The target is a bacterial bifunctional deaminase-reductase C-terminal domain-containing protein from Bacteroidales.

Target sequence: MAKIQLMAFLSLDGCLLERQFLSALQDSRDKYGITRIRKKAVRLLEEPVSFVSLSRWKEEGDGIALVEACPDTLPLVDSLLRFWMVDEMVIYLIPRLQGGIRLFGDALAPSVWKLIGNRHFDTGVCRLDYLHTGY

Starting minibinder sequence: SRVERIFEEIVPLVIQLQDKNKEKGLVLLKKFHKLSKGYLKKERKYGPDDKEVNEYYYKEAQKLKKEVQELLAQ

The predicted pose of the binder on its target:
């Protein structure tokens, strides 16, 4: 069984973090664990993929396919969320009220998640790891 | 396969149904997941060319597509 993992960088108000603030997450020592998440993935989802193809991969494959939420991938992320395709989420909350593009809008398909990990950092960043558990 | 084609045709219809009536859209999304997962497990077990499996899932996928279309027409 393979899994689809969503990684997102959000302001406290749930908006996709603007590029100017993403640079603050860059760290040669990988203190936030971002590089580790990317290196664990056996597949990166950057372009649209058919539902049947992705579902077959989930049934037959192994490992993690990573999708990173950003403006370029937002249509893909929205489709995955609307079809309950996401198995895990890693959410980085940045201590800003920003406004802008909300990742989790009203059109999503509701689902239930279990907190399976969390860390807070001296910068005010919080990392939340969630596992999909229900609908 | 013709089963896969019908599944891909159902995807935009379920999205459209979610936008029109979220409760019904989510019910049909659950049905679609159950059916598609069942098909893919059988396809893995018996191969992509098993006639009995393909005939069963083709009929079931057609029924699901019709159900979604009928709900969209309401």
């Amino acid at each position: 069984m393979a899994k689809i993992q969503l990684m997102a960088f959000l302001s406290l108000d749930g908006c996709l973090l603007e590029r100017q603030f993403l640079s603050a997450l860059q760290d040669s020592r990988d203190k936030y664990g971002i590089t580790r998440i990317r290196k664990k993935a056996v597949r990166l989802l950057e372009e649209p993929v058919s539902f049947v193809s992705l579902s077959r991969w989930k049934e037959e494959g192994d490992g993690i396919a990573l999708v990173e939420a950003c403006p370029d991938t937002l249509p893909l992320v929205d489709s995955l969320l609307r079809f309950w395709m996401v198995d895990e989420m890693v959410i980085y909350l940045i201590p800003r009220l920003q406004g802008g593009i909300r990742l989790f809008g009203d059109a999503l398909a509701p689902s239930v998640w279990k907190l399976i990990g969390n860390r807070h950092f001296d910068t005010g960043v919080c990392r939340l790891d969630y596992l999909h558990t229900g609908y | 396969s013709r089963v896969e084609r019908i599944f891909e045709e159902i995807v935009p219809l379920v999205i459209q149904l979610q936008d029109k009536n979220k409760e019904k859209g989510l019910v049909l999304l659950k049905k679609f997941h159950k059916l598609s997962k069942g098909y893919l497990k059988k396809e893995r077990k018996y191969g992509p060319d098993d006639k009995e499996v393909n005939e069963y899932y083709y009929k079931e996928a057609q029924k699901l597509k019709k159900e979604v279309q009928e709900l969209l027409a309401q």

All structures and binding effects here are computed rather than measured, so they may be mistaken.

Q: Is binding to the target preserved, improved, or reduced following the binder substitutions E8Y, L26F and R44E?

A: Reduced, in the prediction. Y8 loses glutamate's hydrogen bond to the backbone of target V52, and F26 stays against target W84 and P110 but leaves A109. E44 gives up the arginine's contacts with target E59 and E60, plausibly because like charges repel. Any of these could contribute to the drop. The starting design remains the reference, the best design so far, on which each step is built.

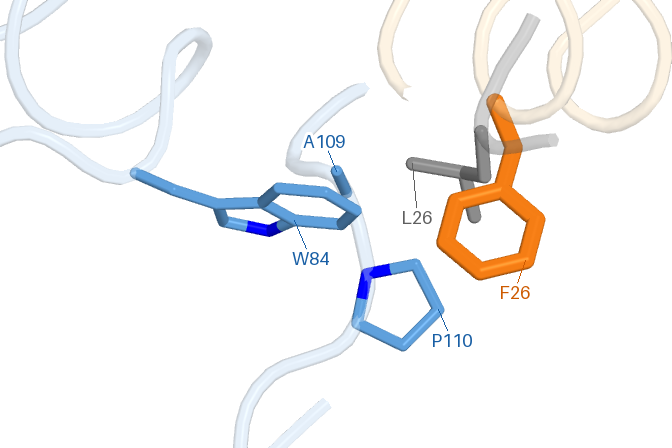
L26F beside target W84, A109 and P110, with the old side chain in gray, the new one in orange and the target's residues in blue. Dashes in these pictures mark polar contacts in a single prediction; only those that persist from model to model count as bonds in the text.

Q: Should I prioritize E4Q, V14W and K22V when choosing which binders to make?

A: No, deprioritize them; predicted binding falls sharply. Q4 still lies against target V52 but, lacking a charge, loses the salt bridge to R56. V22 cannot make the lysine's hydrogen bonds to the target backbone at D106 and L108. The bulky W14 reaches target R82 and may crowd it, since binder I15 and Q18 each lose a hydrogen bond to that residue.

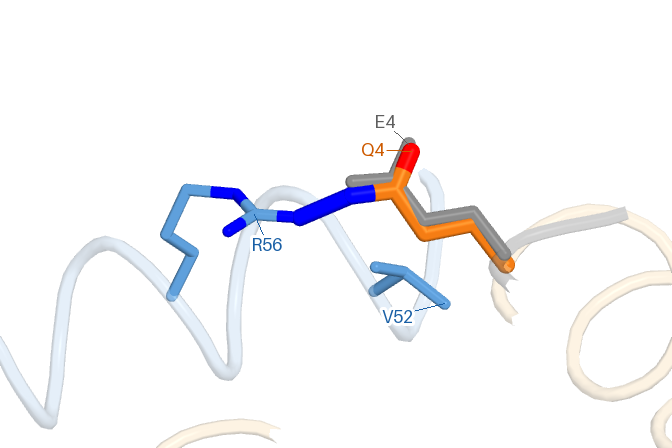
E4Q with target V52 and R56.

Q: Is the combination of E4M, L29F and L40V deleterious to binding of the target?

A: Yes, it is predicted to be strongly deleterious. M4 touches target R56 without forming a salt bridge, and the shorter V40 no longer reaches R56. F29 adds contact with target R82, but binder F7 and V14 come away from target V52 and F83, respectively. The larger ring may disturb the fit of the binder's first helix, though its effect cannot be separated from the losses at R56.

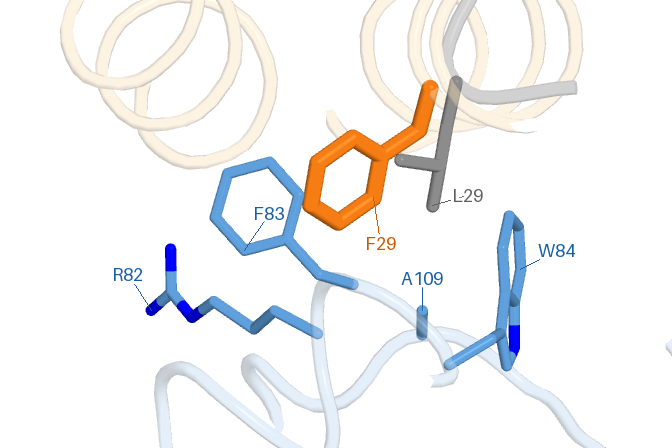
L29F among target R82, F83, W84 and A109.

Q: Does S36V give this binder better affinity for the target than the reference has?

A: Yes, better predicted affinity. Position 36, on the binder's second helix, rests against target F51 both before and after. With the same partner, the likely explanation is chemical: valine offers the aromatic ring a nonpolar surface where serine offers a hydroxyl that is costly to bury. Made alone, this substitution earns the credit, and it joins the reference.

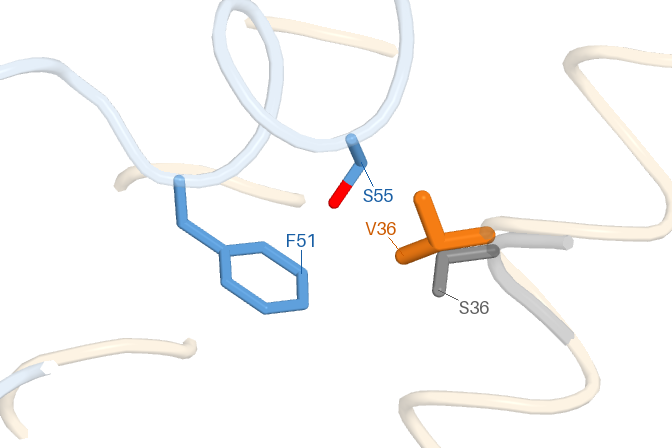
S36V next to target F51 and S55.

Q: Is binding to the target worse or better with F7I and I15K?

A: Better, as modelled. I7 keeps the phenylalanine's contact with target V52. Where I15 meets only target F83, the longer K15 also lies along S79 and R82, hydrogen bonding to S79 and, through its own backbone, to R82. Nearby, binder Q18 gains a hydrogen bond to target R82, while binder K22 loses its bonds to the target backbone. Either substitution could be responsible, and both carry forward.

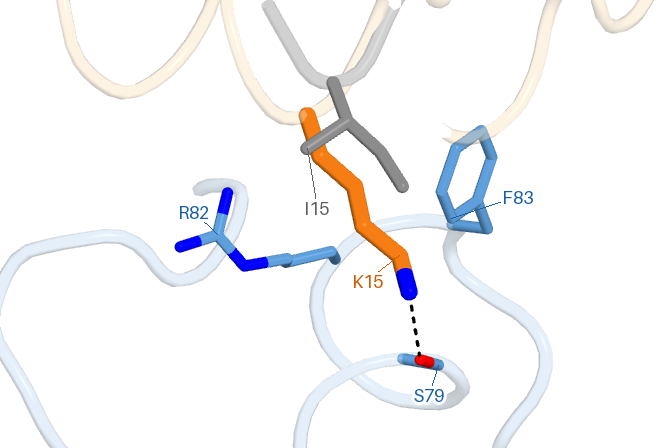
I15K with target S79, R82 and F83.

Q: Is binding preserved, improved, or reduced following E8V, L29I and H33F?

A: Greatly reduced, according to the prediction. E8 hydrogen bonds to the backbone of target F51 and V52, which a valine side chain cannot do, and V8 only grazes V52. F33 loses the histidine's hydrogen bond to the backbone of target F83 and makes just glancing contacts. I29 keeps the leucine's partners, target F83 and W84, so the lost polar anchors seem the likelier cause. The reference stands.

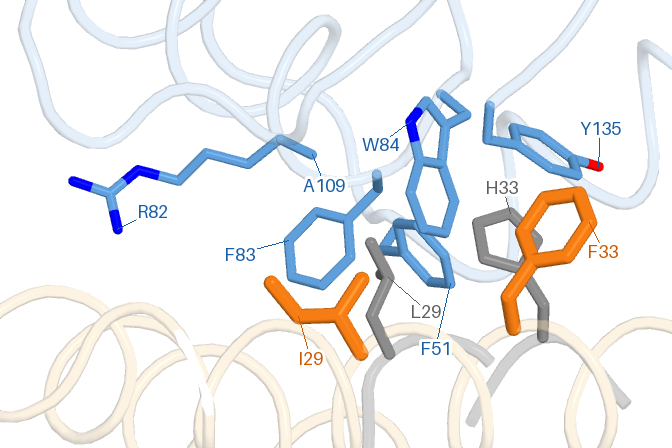
L29I and H33F amid target F51, R82, F83, W84, A109 and Y135.

Q: Should I prioritize E43S when choosing which binders to make?

A: No particular reason; predicted binding is essentially unchanged. E43 forms a salt bridge with target R56 but also sits near the negatively charged target E60. Serine makes no lasting contact, so an attraction and a repulsion disappear together and may roughly cancel. The reference keeps E43.

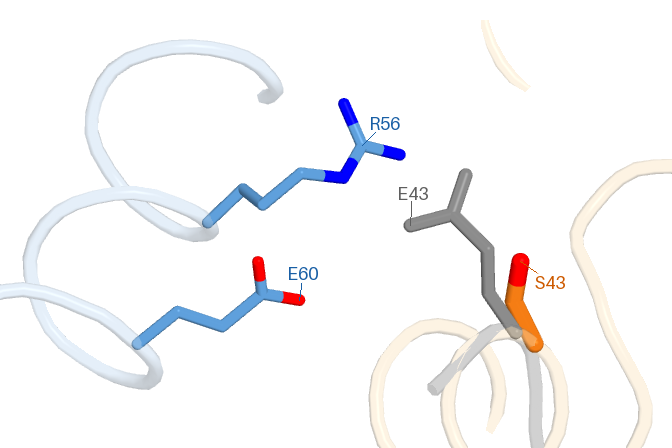
E43S near target R56 and E60.

Q: Are E4D, K15I and E52K together deleterious to binding?

A: No, they are computed to be neutral. D4 retains the salt bridge to target R56, and the binder's position 52, on its third helix, has no stable target contact with either charge. I15 gives up the lysine's hydrogen bonds but stays against target R82 and F83. Gains elsewhere, such as binder I7 reaching target F51, may compensate. This variant is set aside.

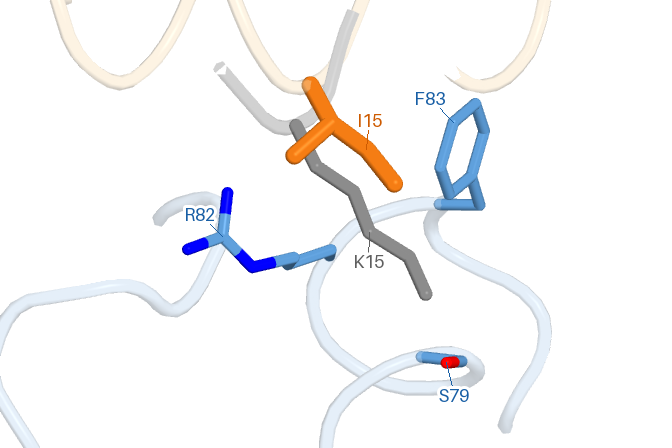
K15I beside target S79, R82 and F83.

Q: Do N21D and K41R give this binder better affinity than the reference has?

A: No, about equal predicted affinity. Position 21 lies in a binder loop and engages the target in neither form. R41 makes a salt bridge with target E59 that the lysine lacks, and binder R44 gains a hydrogen bond to the E59 backbone. These bring no clear benefit here, perhaps because water competes well for such charged groups. The reference is unchanged.

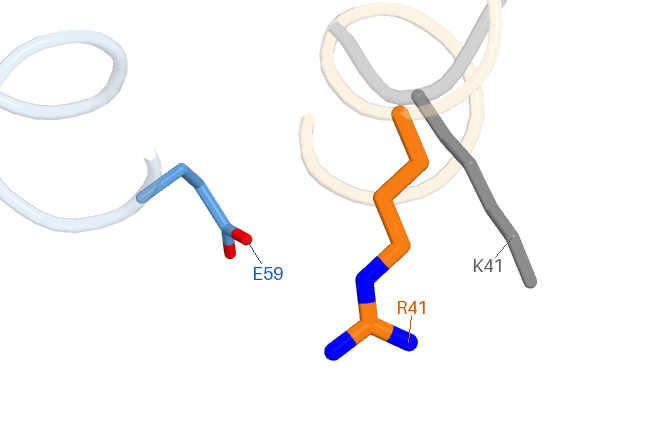
K41R with target E59.

Q: Is binding to the target worse or better with V14L and R44K?

A: Neither; it is expected to stay about the same. L14 leans on target F83 just as valine does, and K44 settles against target E60, which the arginine only brushes. Binder K22 recovers its hydrogen bonds to the target backbone, while binder Q18 loses part of its hold on target R82. The trade looks even, and neither substitution is kept.

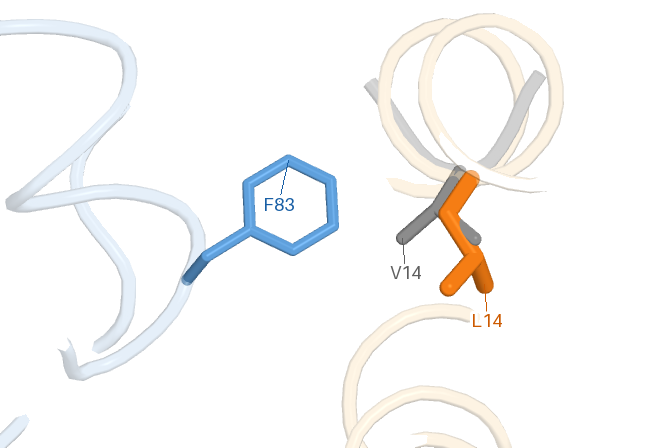
V14L next to target F83.

Q: Is binding preserved, improved, or reduced following K15I, H33M and K41R?

A: Improved, in the prediction. M33 exchanges the histidine's hydrogen bond to the target F83 backbone, and its contact with W84, for nonpolar contact with F51 and F83. A flexible methionine plausibly fits well between those rings. I15 again rests on target R82 and F83, R41 pairs with target E59, and binder K30 now reaches target Y135.

K15I and K41R each appear in an earlier neutral step, which hints at a role for H33M, but no variant isolates it. All three enter the reference.

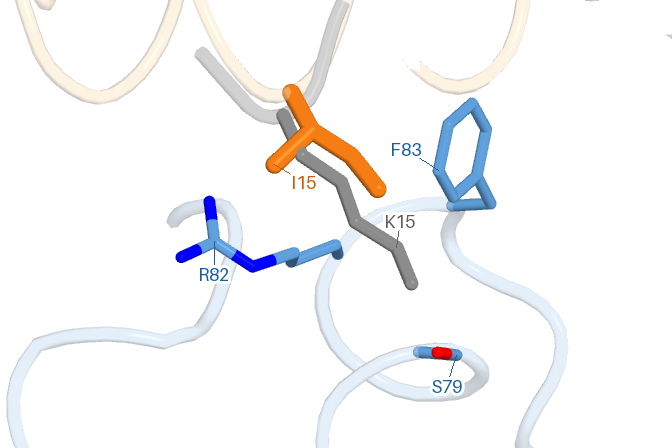
K15I shown with target S79, R82 and F83.

Q: Should I prioritize V14M and D19S when choosing which binders to make?

A: No particular reason; modelled binding is about level. M14 keeps the contact with target F83, as leucine does at this position. S19 loses the aspartate's salt bridge and scarcely reaches target R82. That bridge therefore looks dispensable, unless the methionine is making up for it. V14 and D19 stay.

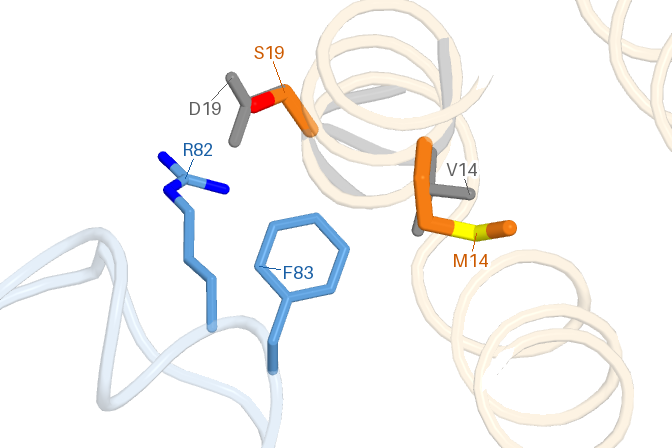
V14M and D19S beside target R82 and F83.

Q: Is the combination of E4L, E8I and Q18S deleterious to binding?

A: Yes, severely so in the prediction. L4 and I8 still touch target V52, but the salt bridge to R56 and the hydrogen bonds to the F51 and V52 backbone are gone. The short S18 loses all of the glutamine's contact with target R82. Binder I7 and V14 also slip off target V52 and F83, respectively, which suggests that these polar contacts help seat the first helix. The reference holds.

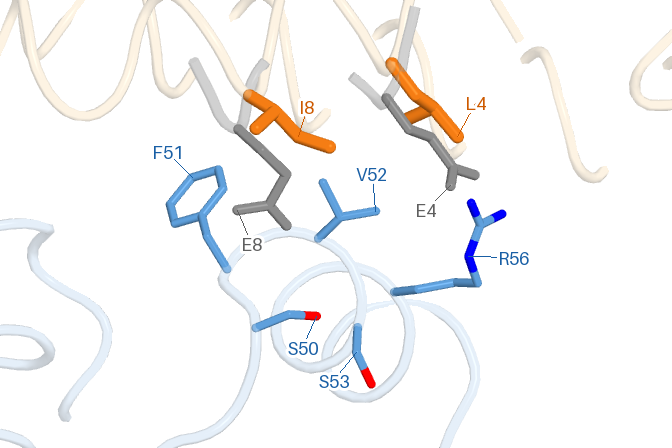
E8I and E4L with target S50, F51, V52, S53 and R56.

Q: Does E4D alone give this binder better affinity than the reference has?

A: No, computed affinity is about equal. Aspartate is a carbon shorter than glutamate, yet it preserves both the contact with target V52 and the salt bridge to R56. Variants with glutamine, methionine or leucine here all fare far worse, though each has other substitutions too. Charge thus seems to matter more than length. E4 is retained.

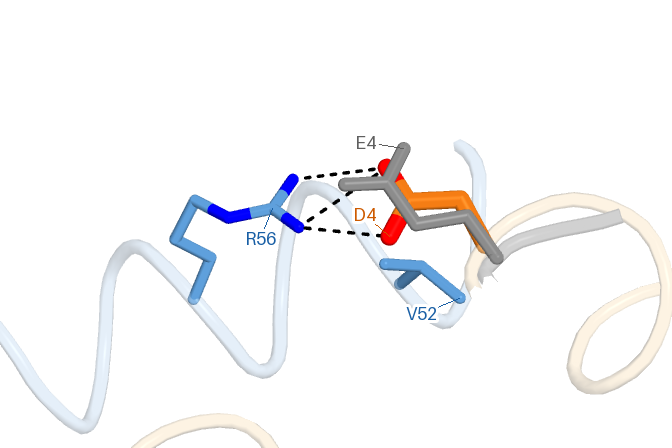
E4D near target V52 and R56.

Q: Is binding to the target worse or better with L26P?

A: Neither; the prediction hardly moves. L26 sits against target W84, which proline only skims, so this contact appears to contribute little. Proline usually disrupts a helix, and its place near the beginning of the binder's second helix may soften that cost. The reference keeps leucine.

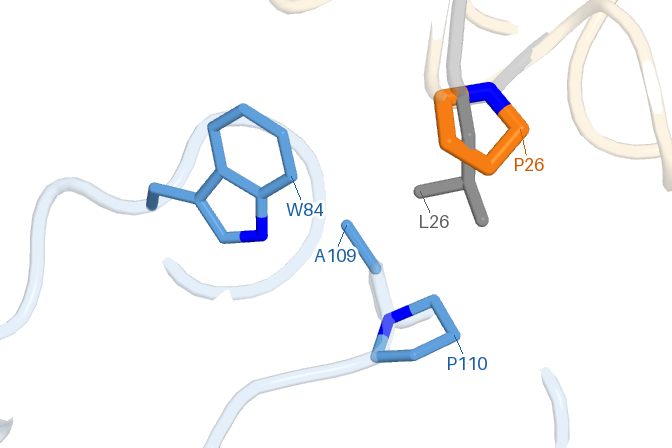
L26P beside target W84, A109 and P110.

Q: Is binding preserved, improved, or reduced following E8D, D19E and R44N?

A: Reduced, as modelled. D8 still hydrogen bonds to the backbone of target V52 but no longer reaches F51. E19 maintains the salt bridge to target R82, while N44 stays against target E60 and loses the hydrogen bond to the E59 backbone. Position 8 may need glutamate's full length, although the other substitutions could share the blame. None is kept.

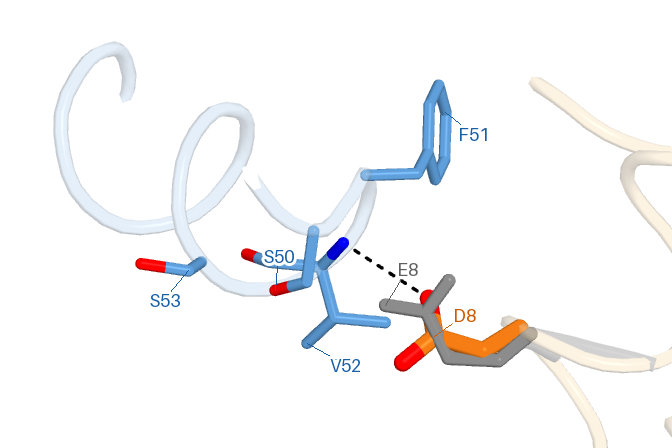
E8D with target S50, F51, V52 and S53.

The best design overall comes from the step combining K15I, H33M and K41R. With position 15 back to isoleucine, it differs from the start by F7I, H33M, S36V and K41R. It is predicted to bind far better than the start, and its interface is modelled with confidence.

Final sequence: SRVERIIEEIVPLVIQLQDKNKEKGLVLLKKFMKLVKGYLRKERKYGPDDKEVNEYYYKEAQKLKKEVQELLAQ

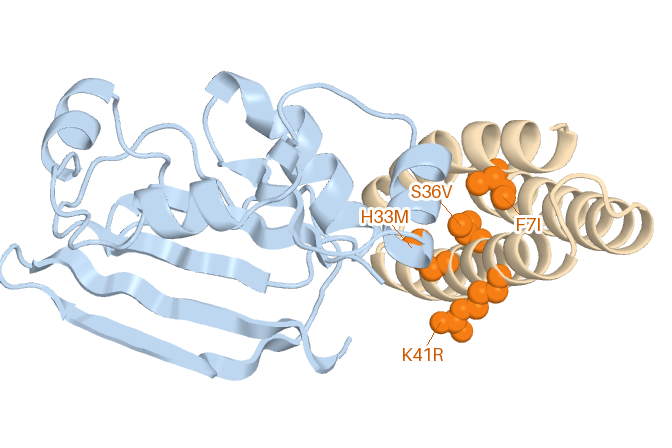
The whole final complex, with the target in pale blue, the binder in pale orange and the side chains that differ from the start as orange spheres.

For this target, the predictions favor a nonpolar binder surface over target F51, V52, F83 and W84. Binder I7, V11, V14 and I15 supply it from the first helix, and L29, F32, M33 and V36 from the second. The clearest lesson is valine over serine at position 36. Methionine at 33 and isoleucine at 7 are supported only in combination with other substitutions.

Around that surface, the predictions favor polar anchors on the binder: an acid at 4 for target R56, glutamate at 8 for the backbone of target F51 and V52, and glutamine at 18 for target R82. Every variant that replaces binder E8 fares worse, though none changes it alone. Binder positions 19, 26 and 43 look more forgiving, and 14 accepts valine, leucine or methionine.

The changes to avoid, judging from combined substitutions, are trading those anchors for nonpolar side chains, shortening binder E8, Q18 or L40, introducing aromatic bulk at 14, 29 or 33, and placing an acid at 44 beside target E59 and E60.